# Reshaping a nanobody against a STAS/SEC14 domain-containing protein

The nanobody covers a surface of helices, strands and connecting loops on a STAS/SEC14 domain-containing protein from a BD1-7 clade bacterium. Much of this surface is hydrophobic, with charged residues scattered among the nonpolar ones. The structures and outcomes described here come from computation and have not been checked by experiment.

Target sequence: MLVKIDLGIADNLAYSWSGRISEDDMLRVLTDIRNATADDRKISFYQEIHSFDGIELDALVEKIRLLFDISIRHFKTIVLVTDKKWMHKLALIEDRLFQNVSIQCFSSDKKADAHAFIKAQ

Starting nanobody: QVQLQESGGGLVQPGGSLRLSCTASESILSLSIMGWYRQISGKERELVARIFIGDGDTDYSDSVKGRFTITRDNTKNTVYLQMNSLKRGDTAVYYCNAVRSFILFLDEIWGQGTQVTVSS

In silico complex, binder last:
């Protein structure tokens, strides 16, 4: 289930994710990214992950992945809020790999810190 | 589309060993995590072991620590689960799992599963 959040920040997209993530959910997010990054504008991206039951991406998986790869250079800051330790580990790895993007992960009890961080960017 | 193919399941006596293999249809260097989950009859699927492709770090459930070892061979696009000192409680369907992450946009892939049976 996907819920769009308004953090009151310019050039920002924010979402809350729970349960199973559908192909339609991913297409909605990609459409929002395309619209928000028009004219080579860079954005910040915020995600809360409350639970993760996997992704069901069948016929359009490769198309969705390609659209994400094309959009990656339009991100300046990515914030993830989750209690999953393996997601915190991935955030550290990817922050080192993608030097033009700031990637940071916060636990759910640090949600206010996550909001403060992305607003300061 | 990445596909995962498992092999190596079967029947084994308690105290015995098996090695599971999971081969990806693409380079595993394009993946973020590979690992093994299992489903014991009547229970939910649970983590067994995972390996983070980027730095080689591993994670194990408490129930298998010291008995199971996850390894990889990047040249064969394969991840292995060496299962030693098997117990009847290890009887389950074992699933290979992979995660591809693009700036924390997650894509998850599952194998078909392979049966491991530990019987006296």

Residues are numbered sequentially along each chain, without an antibody numbering scheme. Every change is in the nanobody, and each mutant is compared with the current lead, initially the starting design.

## F52A + L106A + E108N

What happens when F52 in CDR2 and L106 in CDR3 become alanine, and E108 in CDR3 becomes asparagine? The predicted effect is strongly negative, and the model finds no reliable placement.

In the lead, binder F52 lies against target W86, K89, L90 and I93, and binder L106 meets target F52 and W86. Binder E108 only grazes the target. Alanines probably leave too much hydrophobic surface uncovered, so the starting design stays.

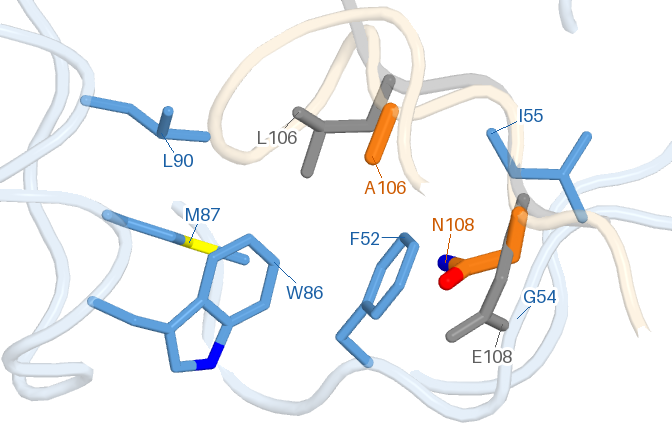
L106A + E108N laid onto the earlier pose near target F52, W86 and L90, with old side chains gray, new ones orange and target residues blue. Each close-up shows one of several predicted models, with close polar atoms joined by dashes; the text counts only contacts that most of the models share.

## F52G + L106Q

How do glycine and glutamine fare at two of those positions? The calculation heavily disfavors them, again without a trustworthy pose.

Glycine removes the ring beside target W86, while glutamine keeps some bulk but brings a polar amide to an aromatic patch. Either could be responsible, and neither is kept.

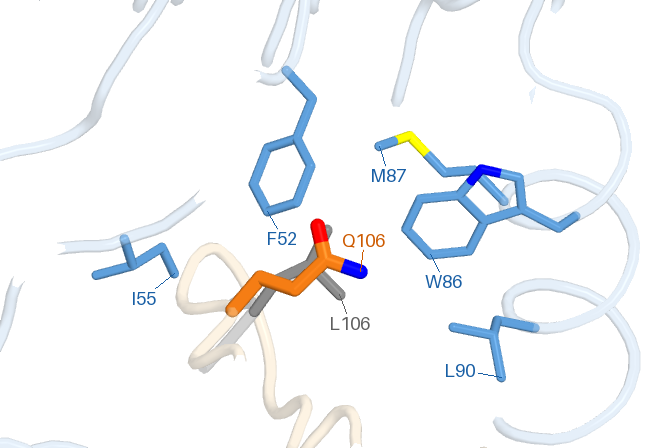
L106Q laid onto the earlier pose beside target F52, W86 and L90.

## L106F + E108S

What about phenylalanine at 106 and serine at 108? The modelled interaction gets stronger, and this mutant becomes the current lead.

Binder F106 retains target F52 and W86 and also reaches I49, L80, M87 and L90. Binder S108 rests against target F52. The larger ring plausibly fills space that leucine leaves empty, although serine may contribute too.

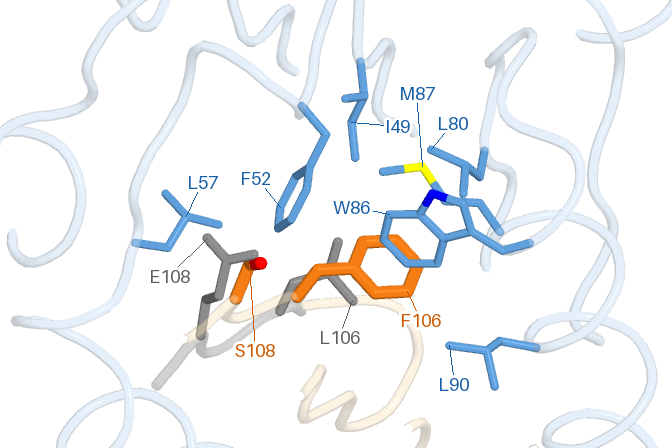
L106F + E108S among target I49, F52, L80, W86, M87 and L90.

## V99D + I103D + L104I

What follows from two aspartates and an isoleucine in CDR3? The combination is computed to be highly unfavorable, with no dependable pose, and is dropped.

In the lead, binder V99 touches target W86, binder I103 sits among target I72, F75, I78 and F98, and binder L104 meets target L80, A91 and I103. Burying carboxylates in such nonpolar surroundings is probably costly.

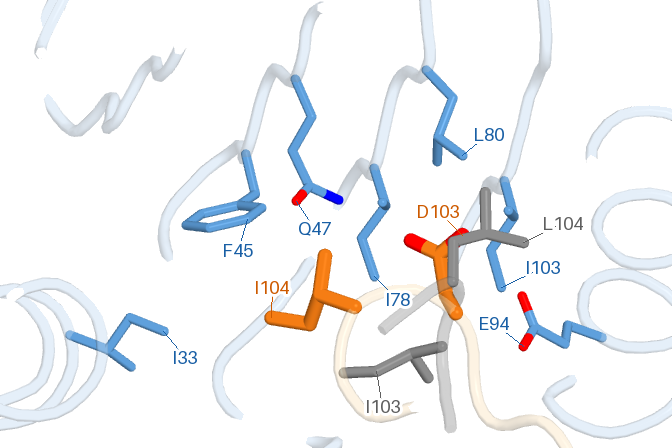
I103D + L104I near target F45, Q47, I78, L80 and E94.

## R50Y + D55R

How does CDR2 respond to tyrosine at 50 and a charge reversal at 55? The predicted effect is sharply negative, the placement becomes uncertain, and the lead stands.

Binder R50 normally lies against target W86, and binder D55 forms a salt bridge with target K89. Arginine at 55 would turn that attraction into repulsion, though tyrosine may share the blame.

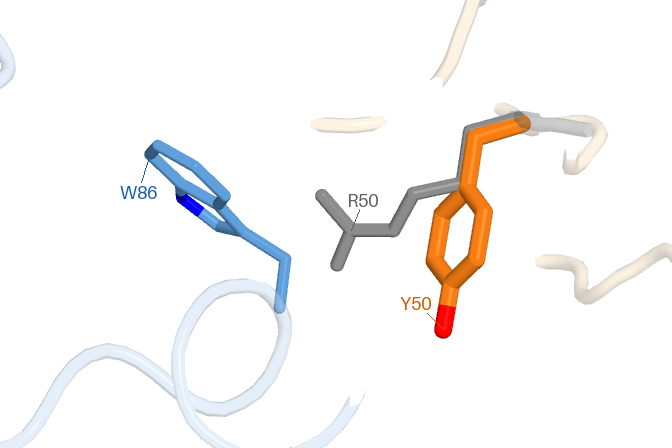
R50Y laid onto the earlier pose beside target W86.

## R50F + L104M + D107N

And phenylalanine at 50, with methionine and asparagine in CDR3? The modelled interaction gets much weaker, so none is retained.

Binder F50 still meets target W86. Binder M104 preserves the backbone hydrogen bonds to target Q47 and E94, trading L80 for neighbors including I78 and L90. Binder N107 gives up the contact with target V61. These modest differences do not explain so large a loss.

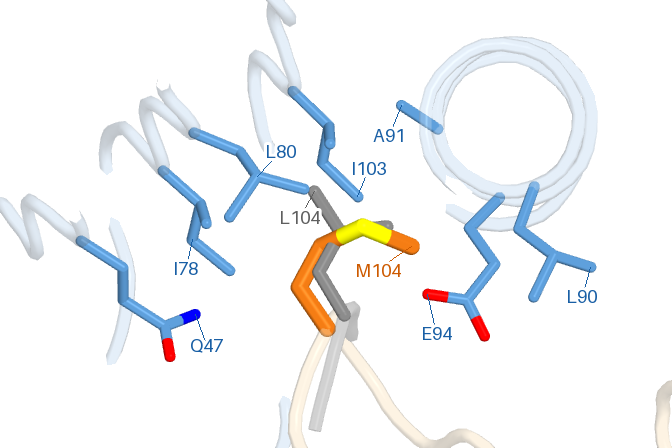
L104M among target Q47, I78, L80, L90 and E94.

## I33T + F102Y

What does a hydroxyl group do at 33 in CDR1 and at 102 in CDR3? The prediction is essentially unchanged, and the lead stays.

Binder T33 keeps target L90 but loses W86. Where binder F102 only brushes target E94, Y102 hydrogen-bonds to the backbone of target I72, bonds to E94 through its own backbone and touches F98. Gains and losses may cancel.

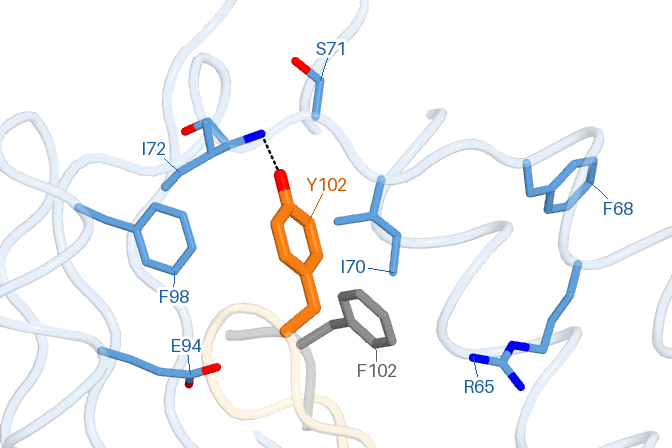
F102Y near target I72, E94 and F98.

## I33F + S108L

How does extra hydrophobic bulk at 33 and 108 fare? It is disfavored by the calculation and set aside.

Binder F33 still meets target W86 and L90, and binder L108 still meets target F52, while binder Q1 loses target D58. The bigger side chains find no new partners and may crowd the old ones.

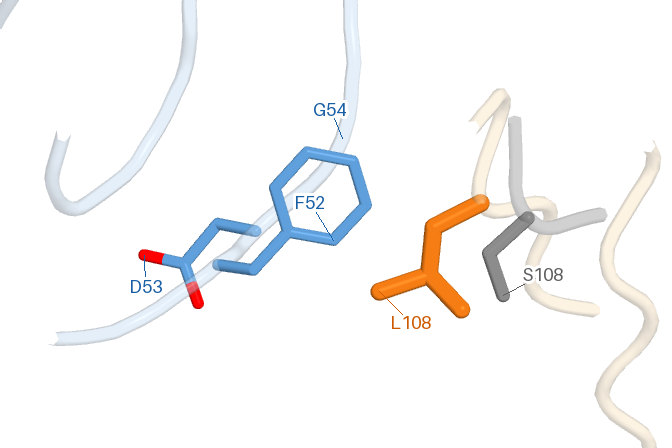
S108L beside target F52, D53 and G54.

## F52Y + F105I

What about tyrosine at 52 in CDR2 with isoleucine at 105 in CDR3? The predicted effect is positive, and both are carried forward.

Binder Y52 keeps target W86, K89 and I93 but lets go of L90. Binder I105 retains target F45 and exchanges target I33 and I64 for M26. Nearby, binder F102 gains target I70, while binder I103 gains target F45 but loses I72, F98 and its bond to E94. These mixed contacts offer no clear explanation.

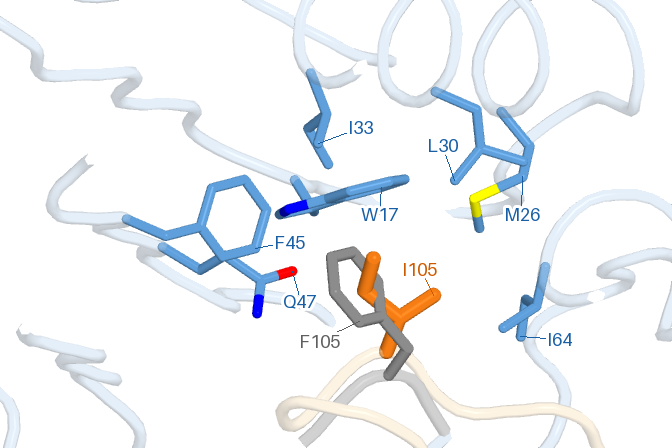
F105I among target M26, I33, F45 and I64.

## I33L + D107Y

Does leucine at 33 with tyrosine at 107 make a difference? The computed outcome is about level, leaving the lead in place.

Binder L33 touches target W86 and L90 just as isoleucine does. Binder Y107 reaches target M26, L57 and R65, but surrenders aspartate's contact with A59 and hydrogen bond to the V61 backbone. Even with a new backbone bond between binder S108 and target I55, the trade appears even.

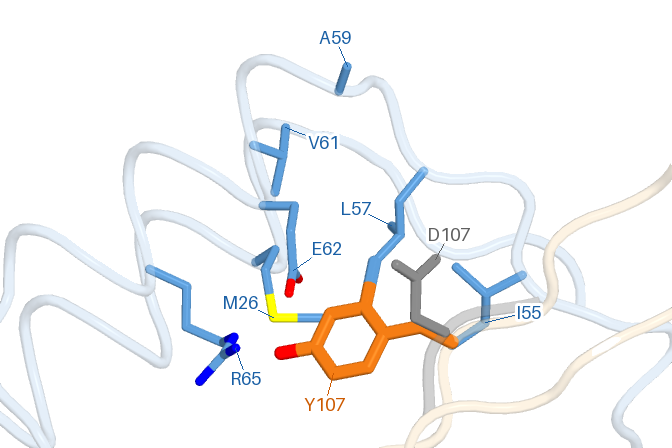
D107Y near target M26, L57, V61 and R65.

## I33Y + L104M + F106E

What comes of tyrosine at 33, methionine at 104 and glutamate at 106? The calculation strongly disfavors the trio and cannot settle on a pose, so the lead holds.

Binder F106 sits among target I49, L80, W86, M87 and L90, a poor home for a charge. Glutamate is the likeliest culprit, but the other changes also appear, or have close relatives, in losing mutants.

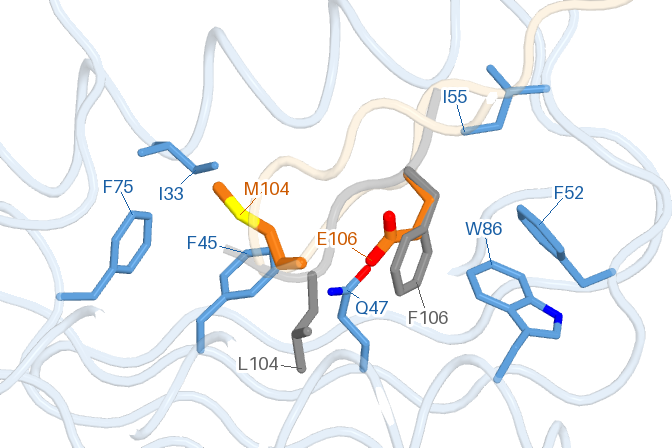
L104M + F106E near target F45, Q47, F52 and W86.

## F102N + I103L + D107L

How does CDR3 take asparagine at 102 and leucines at 103 and 107? The result is computed to be favorable, giving a new lead with a shifted pose.

Binder N102 replaces nonpolar contacts around target I64 and I70 with a hydrogen bond to D69. Binder L103 recovers target I72, F98 and the bond to E94. Binder L107 moves from target A59 and V61 to I55, L57 and R65. Binder F106 and S108 both gain backbone hydrogen bonds to target I55, which may help anchor the loop.

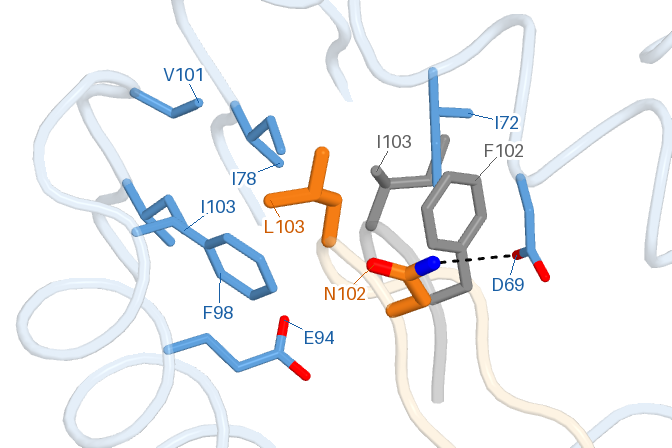
I103L + F102N near target D69, I72, I78, E94 and F98.

## R50Y + Y52K + S108Y

What if tyrosines go in at 50 and 108, and lysine at 52? The modelled interaction weakens greatly, no credible pose emerges, and the changes are discarded.

Lysine removes the ring against target W86 and brings positive charge toward target K89. Tyrosine at 108 may be too large beside target G54 and I55, and binder R50, another W86 partner, is lost too.

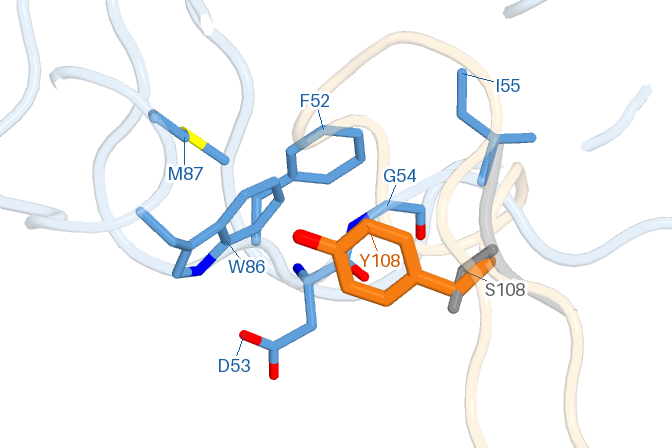
S108Y laid onto the earlier pose near target F52, G54 and I55.

## I33A + I105F

What about alanine at 33 with phenylalanine back at 105? This pair is favored by the calculation and becomes the current lead.

The pose shifts again. Binder A33 makes no lasting contact, but F105 nestles among target W17, V29, L30, I33, L67 and F68, where isoleucine meets only F45. Binder D55 gains a salt bridge to target R96, and binder R100 leaves the like-charged target R65. Since the earlier swap away from phenylalanine also accompanies a gain, the ring's value probably depends on its surroundings.

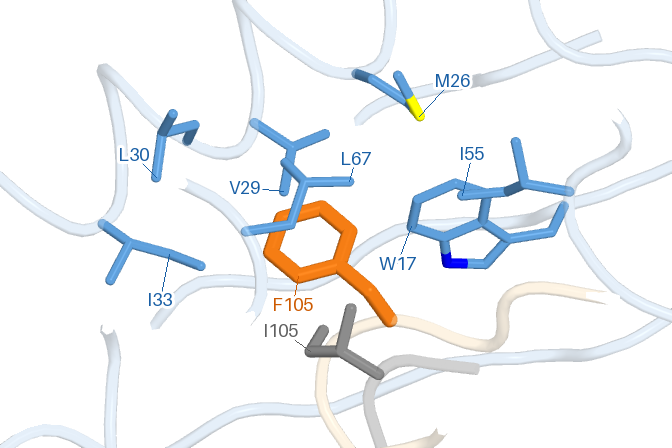
I105F among target W17, V29, L30, I33 and L67.

## Y52F + N102I + F106I

How do phenylalanine at 52 and isoleucines at 102 and 106 compare? The predicted effect is large and negative, and the lead is kept.

In a shifted pose, binder F52 loses target I93 and binder I106 loses target L80. Binder I102 lacks the hydrogen bonds that N102 makes to the target backbone at L67 and I70. Binder R100 also returns to target R65, so several losses may add up.

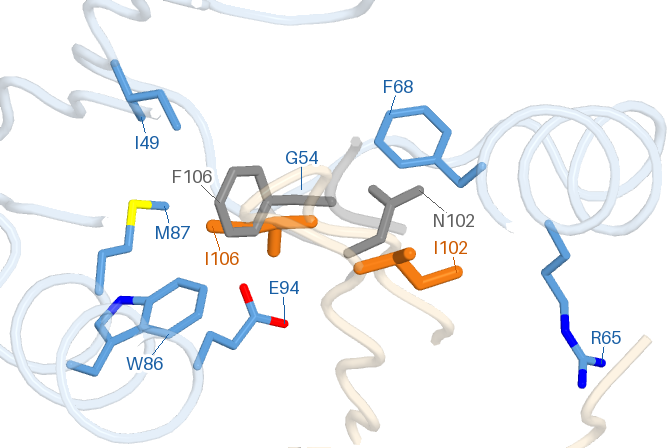
F106I + N102I near target R65, F68, W86 and M87.

## What this target wants

The best design carries I33A + F52Y + F102N + I103L + L106F + D107L + E108S. It is predicted to be far better than the start, with a confidently modelled interface.

Final nanobody: QVQLQESGGGLVQPGGSLRLSCTASESILSLSAMGWYRQISGKERELVARIYIGDGDTDYSDSVKGRFTITRDNTKNTVYLQMNSLKRGDTAVYYCNAVRSNLLFFLSIWGQGTQVTVSS

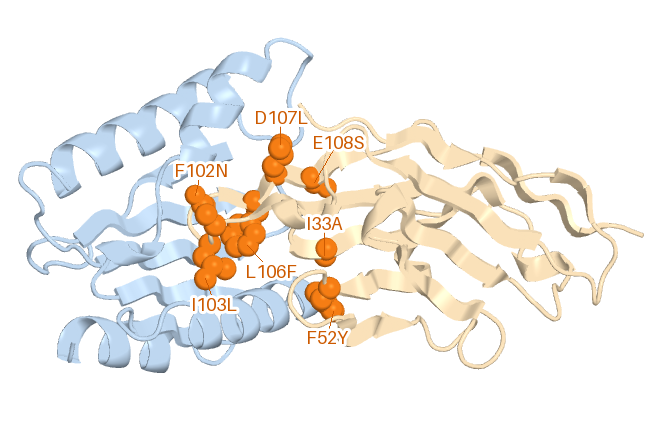
The final complex, with the target pale blue, the binder pale orange and side chains that differ from the start as orange spheres.

The predictions favor a hydrophobic CDR3. Binder L103 ends up by target L90 and A91, L104 by target F45 and F75, and L107 by target I64 and F68. Binder F105 reaches toward target W17 and L30, while F106 covers target L80, W86 and M87. Polar anchors flank this stretch, with binder N102 and a small S108 bonding to the target backbone.

In CDR2, the predictions favor keeping R50 and an aromatic residue at 52 against target W86, with binder D55, D57 and D59 facing target K85, K89 and R96. Position 33 can be small.

Because every mutant combines changes, these preferences are inferences. The calculations argue against acidic residues at 99, 103 or 106, small or polar residues at 106, bulk at 108, aromatics at 33 or 50, and new positive charge near target K89.